Mutating a minibinder against an endonuclease

The target is an endonuclease with this sequence: MMSDNPIGADNQQESLSPEWVVGFVDGEGCFFVGVNRQPTMKVGWQVLPEFRVVQHQRDVALLEQLREFFGCGQITVNHGDRKELRIRGLKELSERVVPFFKANPLRTVKRSSFDCFAEVIRIMQRGDHLTSEGLTRIRELAGRMNRGSQNPQRPYAGSPT

The starting minibinder has this sequence: DERISDEAREMHRFSLDWFRDLVDEHSKRPGVGEARRMLREFGRAIDAGSAESAALSPRLQDFLIKLVQ

The predicted pose of the binder on its target:
């Protein structure tokens, strides 16, 4: 129910509401867990969790609003005339992204992808991704994210191999 | 081609950032001072393009695994 408190006189910042962000991310956001070969990791692989939002460059102002909403992230070229907000650090993901969507749950099947993503972040907070056992659990979680998704990650990274 | 080494350096910077954050998450553990020294050494090796970064990363990982236990 919408509050009946129509405040008109506050010092108002132009900002996104949590409910709007949830609905937008349900449609346009991507929770991604990459596992890329890296010989200098002792387990041989680097886990790369990311939260991404991709928009046409004409809508880059929305990406900037989302960056301000989360308080973190970088806006870069995605592919061609599209830009992306990318949030990929352990601190940023564990302190900003994961807590927000735990407190404001997604409503589509993307909720289950988020749950797997959040568990990957928790494993990494313990440093367990540096061990073979932790990496194996991360691969299982990443696999479940793919089975639950109709639109897998958009890897328009230019150099796929 | 050494273009692959530029990608490896970028992955080492990503690793450094995550290792630094992991140390901060566990900042009250014994050994944090040494972990931060190792992080600075790793960062300097990455910035210099030194082959030492490839040796430093696994040593730092071994230290961090013990730090967070």
């Amino acid at each position: 129910m919408m509050s009946d408190n129509p405040i008109g006189a506050d010092n108002q910042q132009e900002s996104l509401s949590p409910e709007w962000v949830v609905g937008f991310v349900d449609g346009e956001g991507c929770f991604f867990v990459g596992v890329n070969r890296q010989p200098t990791m002792k387990v041989g692989w680097q886990v790369l969790p990311e939260f991404r939002v991709v928009q046409h460059q004409r809508d880059v102002a929305l990406l900037e609003q989302l960056r301000e909403f989360f308080g973190c992230g970088q806006i870069t070229v995605n592919h061609g005339d599209r830009k992306e907000l990318r949030i990929r650090g352990l601190k940023e993901l564990s302190e900003r992204v994961v807590p927000f969507f735990k407190a404001n749950p997604l409503r589509t099947v993307k909720r289950s992808s988020f749950d797997c993503f959040a568990e990957v972040i928790r494993i990494m907070q313990r440093g367990d991704h540096l061990t073979s056992e932790g990496l194996t659990r991360i691969r299982e979680l990443a696999g479940r994210m793919n089975r639950g998704s109709q639109n897998p990650q958009r890897p328009y990274a230019g150099s796929p191999t | 081609d050494e273009r692959i080494s530029d990608e490896a350096r970028e992955m080492h910077r990503f690793s450094l950032d995550w290792f630094r954050d992991l140390v901060d998450e566990h900042s009250k553990r014994p050994g944090v001072g040494e972990a931060r020294r190792m992080l600075r050494e790793f960062g300097r090796a990455i910035d210099a393009g030194s082959a030492e970064s490839a040796a430093l990363s696994p040593r730092l990982q071994d230290f961090l695994i013990k730090l967070v236990q």

All structures and outcomes below are computed predictions, and none has been measured in the laboratory.

Predicted affinity after mutating glutamine 61 to glutamate stood far below that of the baseline, the starting design. From the binder's third helix, Gln61 had hydrogen bonded to the backbone of target loop residues Thr40 and Lys42. Glutamate kept the Lys42 bond but lost Thr40, probably because a carboxylate cannot donate a hydrogen bond as an amide can.

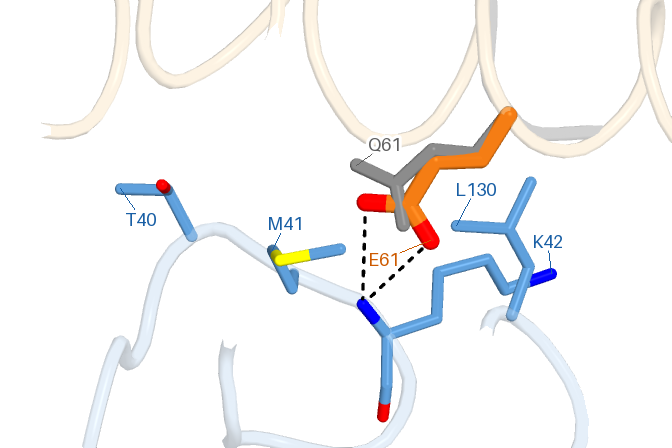
Glutamine 61 (old side chain, gray) to glutamate (new, orange), with target Thr40, Met41, Lys42 and Leu130 in blue. Dashes in these pictures mark polar contacts in a single prediction; the description keeps to bonds found in a majority of the models.

For the histidine 26 to phenylalanine variant, expected binding was much weaker than the baseline's. His26, in the binder's first helix, had hydrogen bonded to the backbone of target Gln125. Phenylalanine cannot make that bond, which may explain why no reliable bound arrangement emerged.

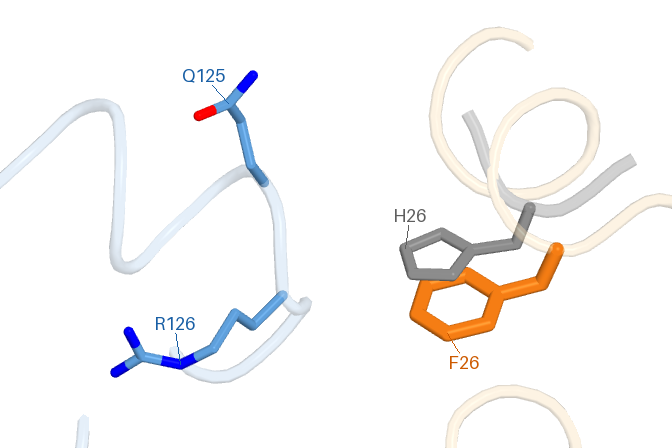
Histidine 26 to phenylalanine, with target Gln125 and Arg126.

Changing alanine 54 to glutamine neither raised nor lowered predicted affinity appreciably. This third-helix alanine had only grazed target Thr40. Glutamine rested against it more fully, to no evident benefit, and was not kept.

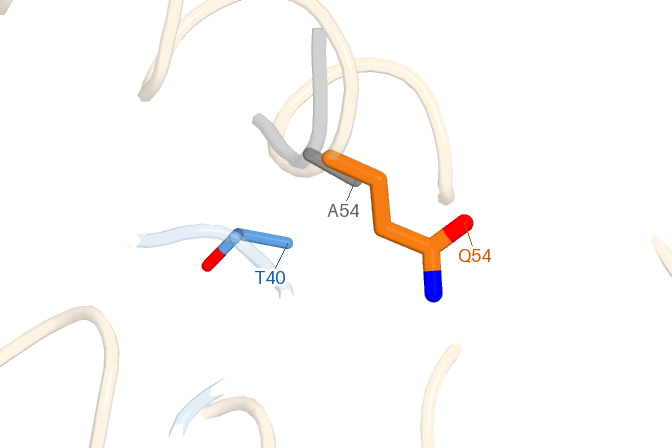
Alanine 54 to glutamine, with target Thr40.

After histidine 12 to valine, modelled affinity stood far below the baseline's. His12, in the first helix, had both leaned on target Thr40 and hydrogen bonded to it. Valine gave no dependable complex, suggesting that this position needed a polar partner for the threonine.

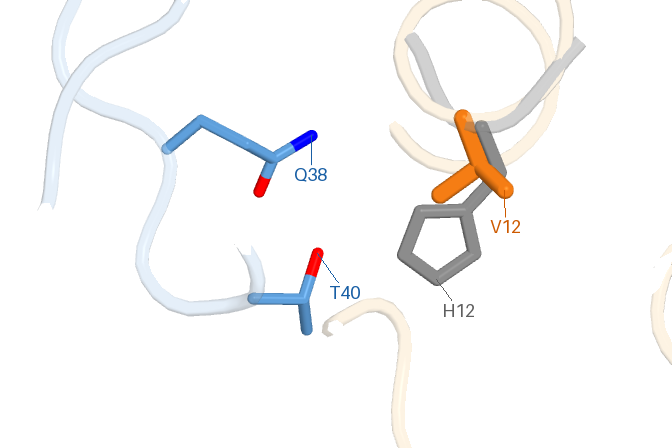
Histidine 12 to valine, overlaid on the earlier design's pose, with target Gln38 and Thr40.

The serine 57 to alanine variant was expected to bind more weakly than the baseline. Ser57, in the third helix, had hydrogen bonded to the backbone of target Thr40, whereas alanine hardly reached that residue. The missing hydroxyl was the likely cause.

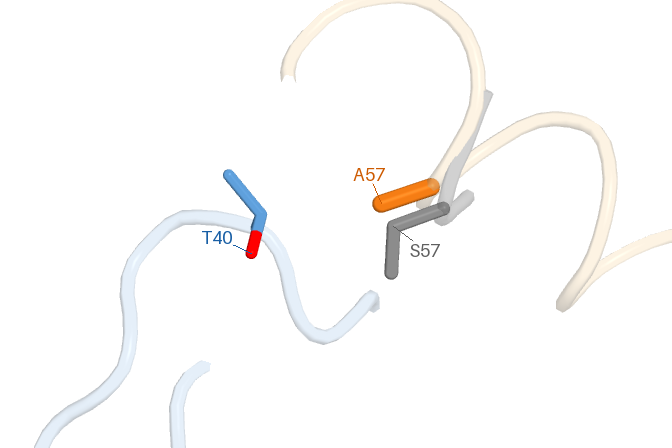
Serine 57 to alanine, with target Thr40.

Together, phenylalanine 14 to tyrosine, proline 58 to glutamate and isoleucine 65 to glutamate lowered predicted affinity sharply. In the first helix, Tyr14 kept phenylalanine's contacts with target Gln46, Leu48 and Arg88. In the third, Glu58 lost proline's contact with target Lys42, while Glu65 traded packing on target Leu130 for a salt bridge to Lys42 and contact with Thr131. The binder's His12 and Ser57 also lost their bonds to Thr40. The salt bridge apparently could not offset these losses, though no single mutation could be blamed.

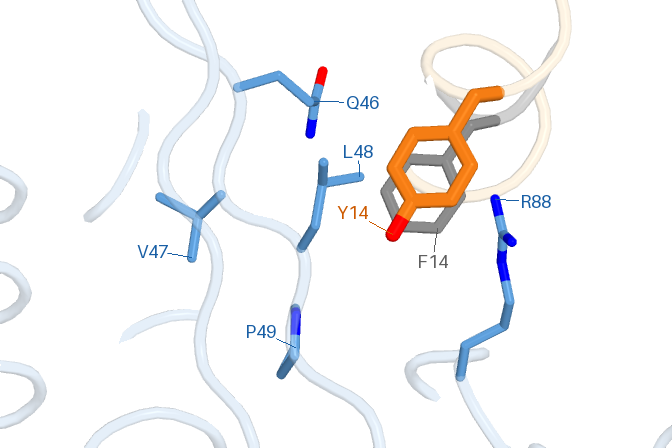
Phenylalanine 14 to tyrosine, with target Gln46, Leu48 and Arg88.

Computed affinity after histidine 12 to tyrosine fell far below the baseline's. Tyrosine still lay against target Thr40 but made no hydrogen bond to it, and the binder's Met11 lost contact with target Gln46. The longer side chain probably held its polar group out of position.

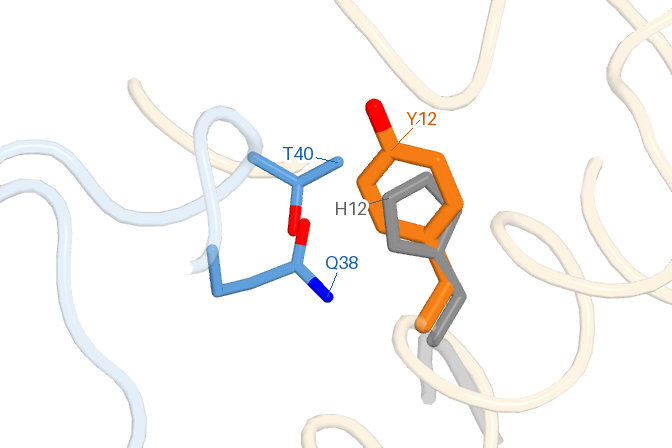
Histidine 12 to tyrosine, with target Gln38 and Thr40.

For glutamate 25 to arginine, predicted binding was weaker than the baseline's. Glu25, in the first helix, had hydrogen bonded to target Gln125 while sitting near the like charge of target Glu95. Arginine removed that repulsion but merely rested on Gln125, so reversing the charge was apparently not enough.

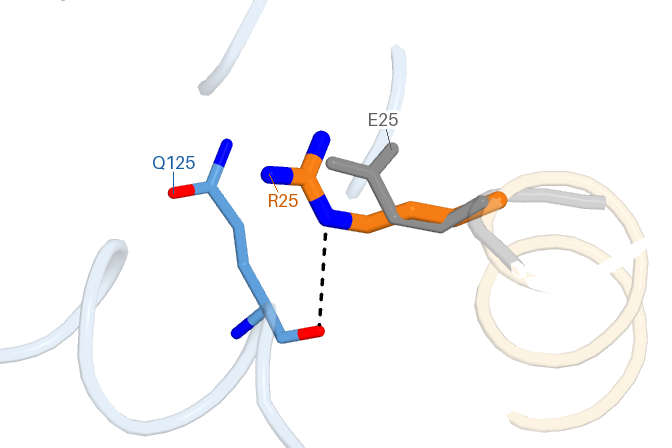
Glutamate 25 to arginine, with target Gln125.

Mutating alanine 8 to glutamine raised predicted affinity, and this variant became the baseline. Old and new side chains alike only brushed target Gln38 from the first helix, so the contacts did not explain the gain.

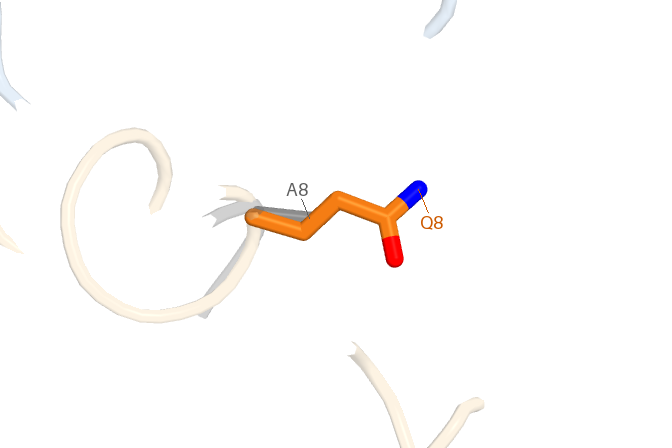
Alanine 8 to glutamine, with no target residue near enough to be drawn.

After phenylalanine 19 to leucine, modelled affinity stood far below the new baseline's. Phe19, in the first helix, had packed against target Met41, while leucine met target Leu130 instead. The aromatic ring probably filled the space beside the methionine better.

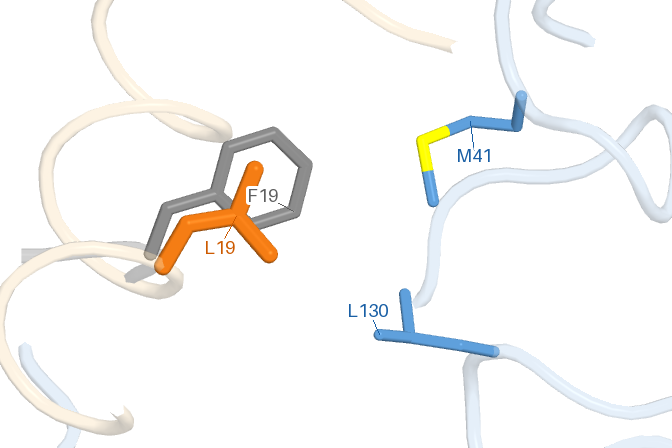
Phenylalanine 19 to leucine, with target Met41 and Leu130.

The glutamate 10 to tyrosine variant was expected to bind less tightly than the baseline. This first-helix glutamate had scarcely touched target Pro160, whereas tyrosine lay across Gly158, Ser159 and Pro160. That stretch at the target's C-terminus may be too mobile to reward extra contact.

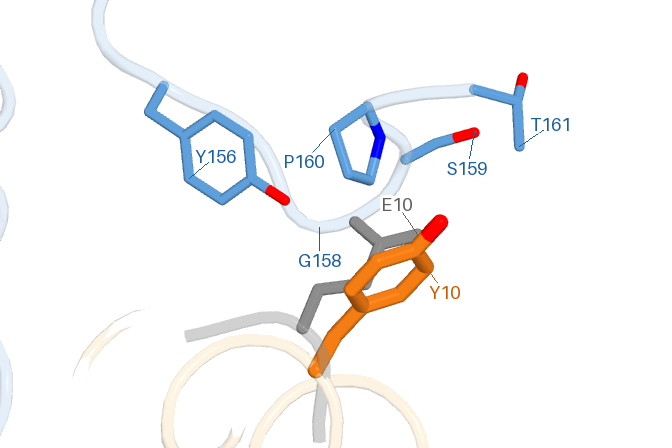
Glutamate 10 to tyrosine, with target Gly158, Ser159 and Pro160.

Changing glutamate 7 to glutamine left predicted affinity about where it was. A marginal contact between the first helix and target Pro160 disappeared, seemingly at no cost. The mutation was not retained.

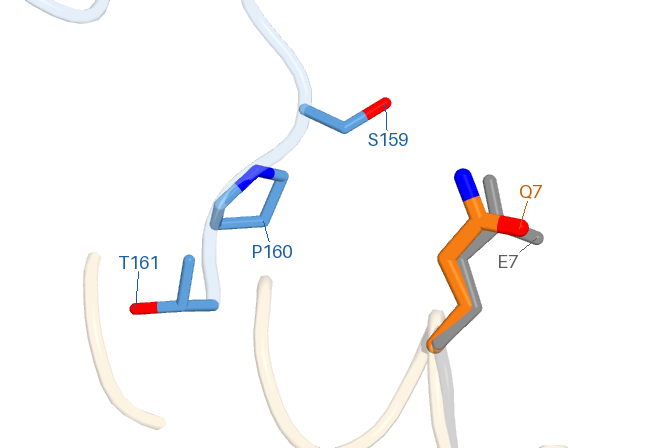
Glutamate 7 to glutamine, with target Ser159, Pro160 and Thr161.

With histidine 12 to aspartate, glutamate 25 to methionine and proline 58 to alanine combined, computed affinity stood above the baseline's, and all three were carried forward. Asp12 kept the hydrogen bond to target Thr40 and added one to Gln38, which also bonded to the binder's Ser15 and Met11 backbone. Met25 gave up the bond to target Gln125 but packed against it and Leu90, while Ala58 touched target Lys42 as proline had. The binder's Met11 and Phe14 lost some packing on the target strand carrying Gln46 and Leu48. The polar network and the greasier side chain at 25 were both plausible contributors, but neither was isolated.

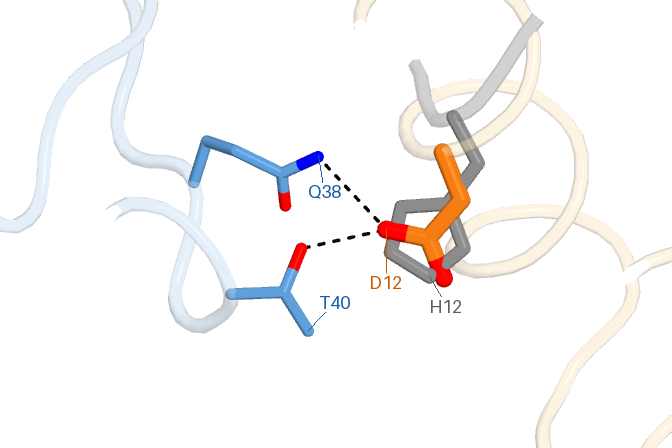
Histidine 12 to aspartate, with target Gln38 and Thr40.

For glutamine 61 to asparagine, expected binding was far weaker than this baseline's. Asparagine bonded to the backbone of target Leu130 instead of Thr40 and Lys42, and no longer packed on Met41. Alongside the glutamate result, this suggested that the position needed both an amide and glutamine's reach.

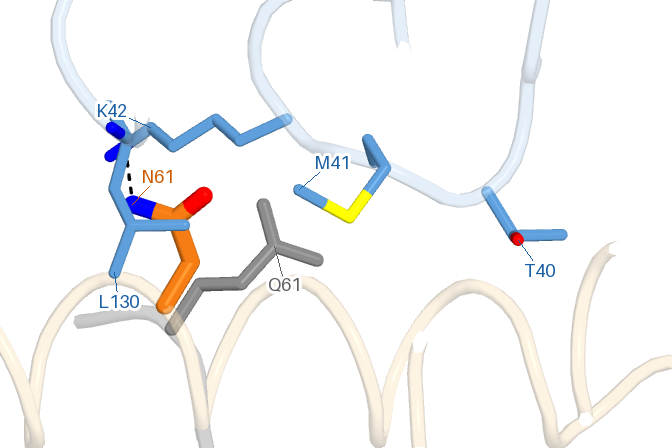
Glutamine 61 to asparagine, with target Thr40, Met41, Lys42 and Leu130.

Combining methionine 11 to threonine, serine 15 to threonine and alanine 58 to glutamate lowered predicted affinity. In the first helix, position 11 lost its backbone bond to target Gln38, while Thr15 preserved serine's bonds to Gln38 and Gln46. Glu58 touched target Lys42 without forming a salt bridge. The lost bond may have mattered, as may placing β-branched threonines in a helix, but the effects could not be separated.

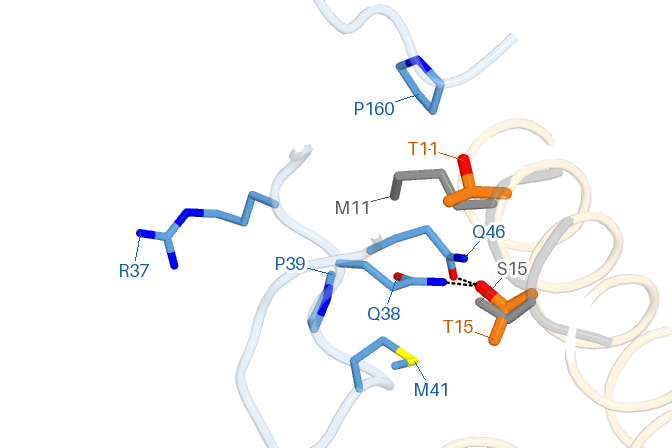
Serine 15 to threonine and methionine 11 to threonine, with target residues including Gln38 and Gln46.

Predicted affinity after tryptophan 18 to glutamine stood above the baseline's, and the mutation was kept. From the first helix, Trp18 had spread over target Pro49, Arg88, Gly89, Leu90 and Met124. Glutamine instead hydrogen bonded to target Gln46 and the backbone of Val47. The binder's Asp24 and Met25 gained contact with target Lys91, while its Leu22 lost Leu90 and Gly127. Satisfying polar groups on the strand may have been worth more than the ring's broad packing.

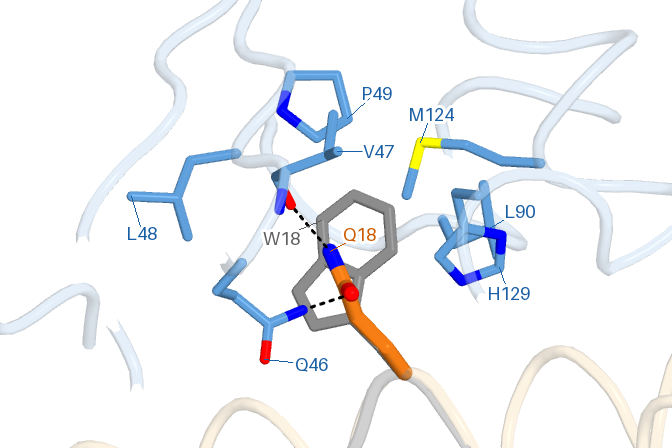
Tryptophan 18 to glutamine, with target residues including Gln46, Val47, Pro49, Leu90 and Met124.

That variant was the best overall, with a confidently modelled interface and predicted binding far stronger than the starting design's. It carried Gln8, Asp12, Gln18, Met25 and Ala58, and in this complex Gln8 hydrogen bonded to target Gln38.

Its sequence was: DERISDEQREMDRFSLDQFRDLVDMHSKRPGVGEARRMLREFGRAIDAGSAESAALSARLQDFLIKLVQ

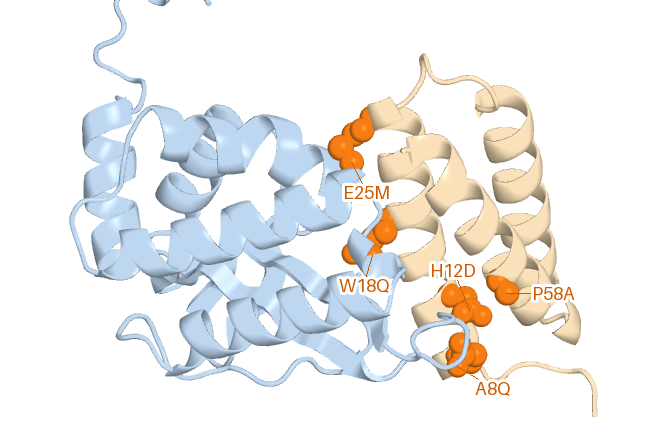
The final complex, with the target pale blue, the binder pale orange and the mutated side chains as orange spheres.

For this target, the predictions favor well-placed hydrogen bonds to the loop from Gln38 to Lys42 and the neighboring strand. On the binder, that means glutamine at 8, 18 and 61, serine at 57, and short polar side chains such as Asp12 and Ser15. They also favor keeping His26 for the backbone of target Gln125 and the aromatic Phe19 against target Met41. The binder's Phe14, Met25 and Ile65 supply further hydrophobic packing, and its Asp62 pairs with target Lys42, although their individual worth was not established.

The predictions disfavor valine or tyrosine at binder position 12, arginine at 25, a charged or shortened side chain at 61, and removing the polar groups at 26 or 57. Extra bulk at the margins, as at 10 and 54, brought no predicted gain.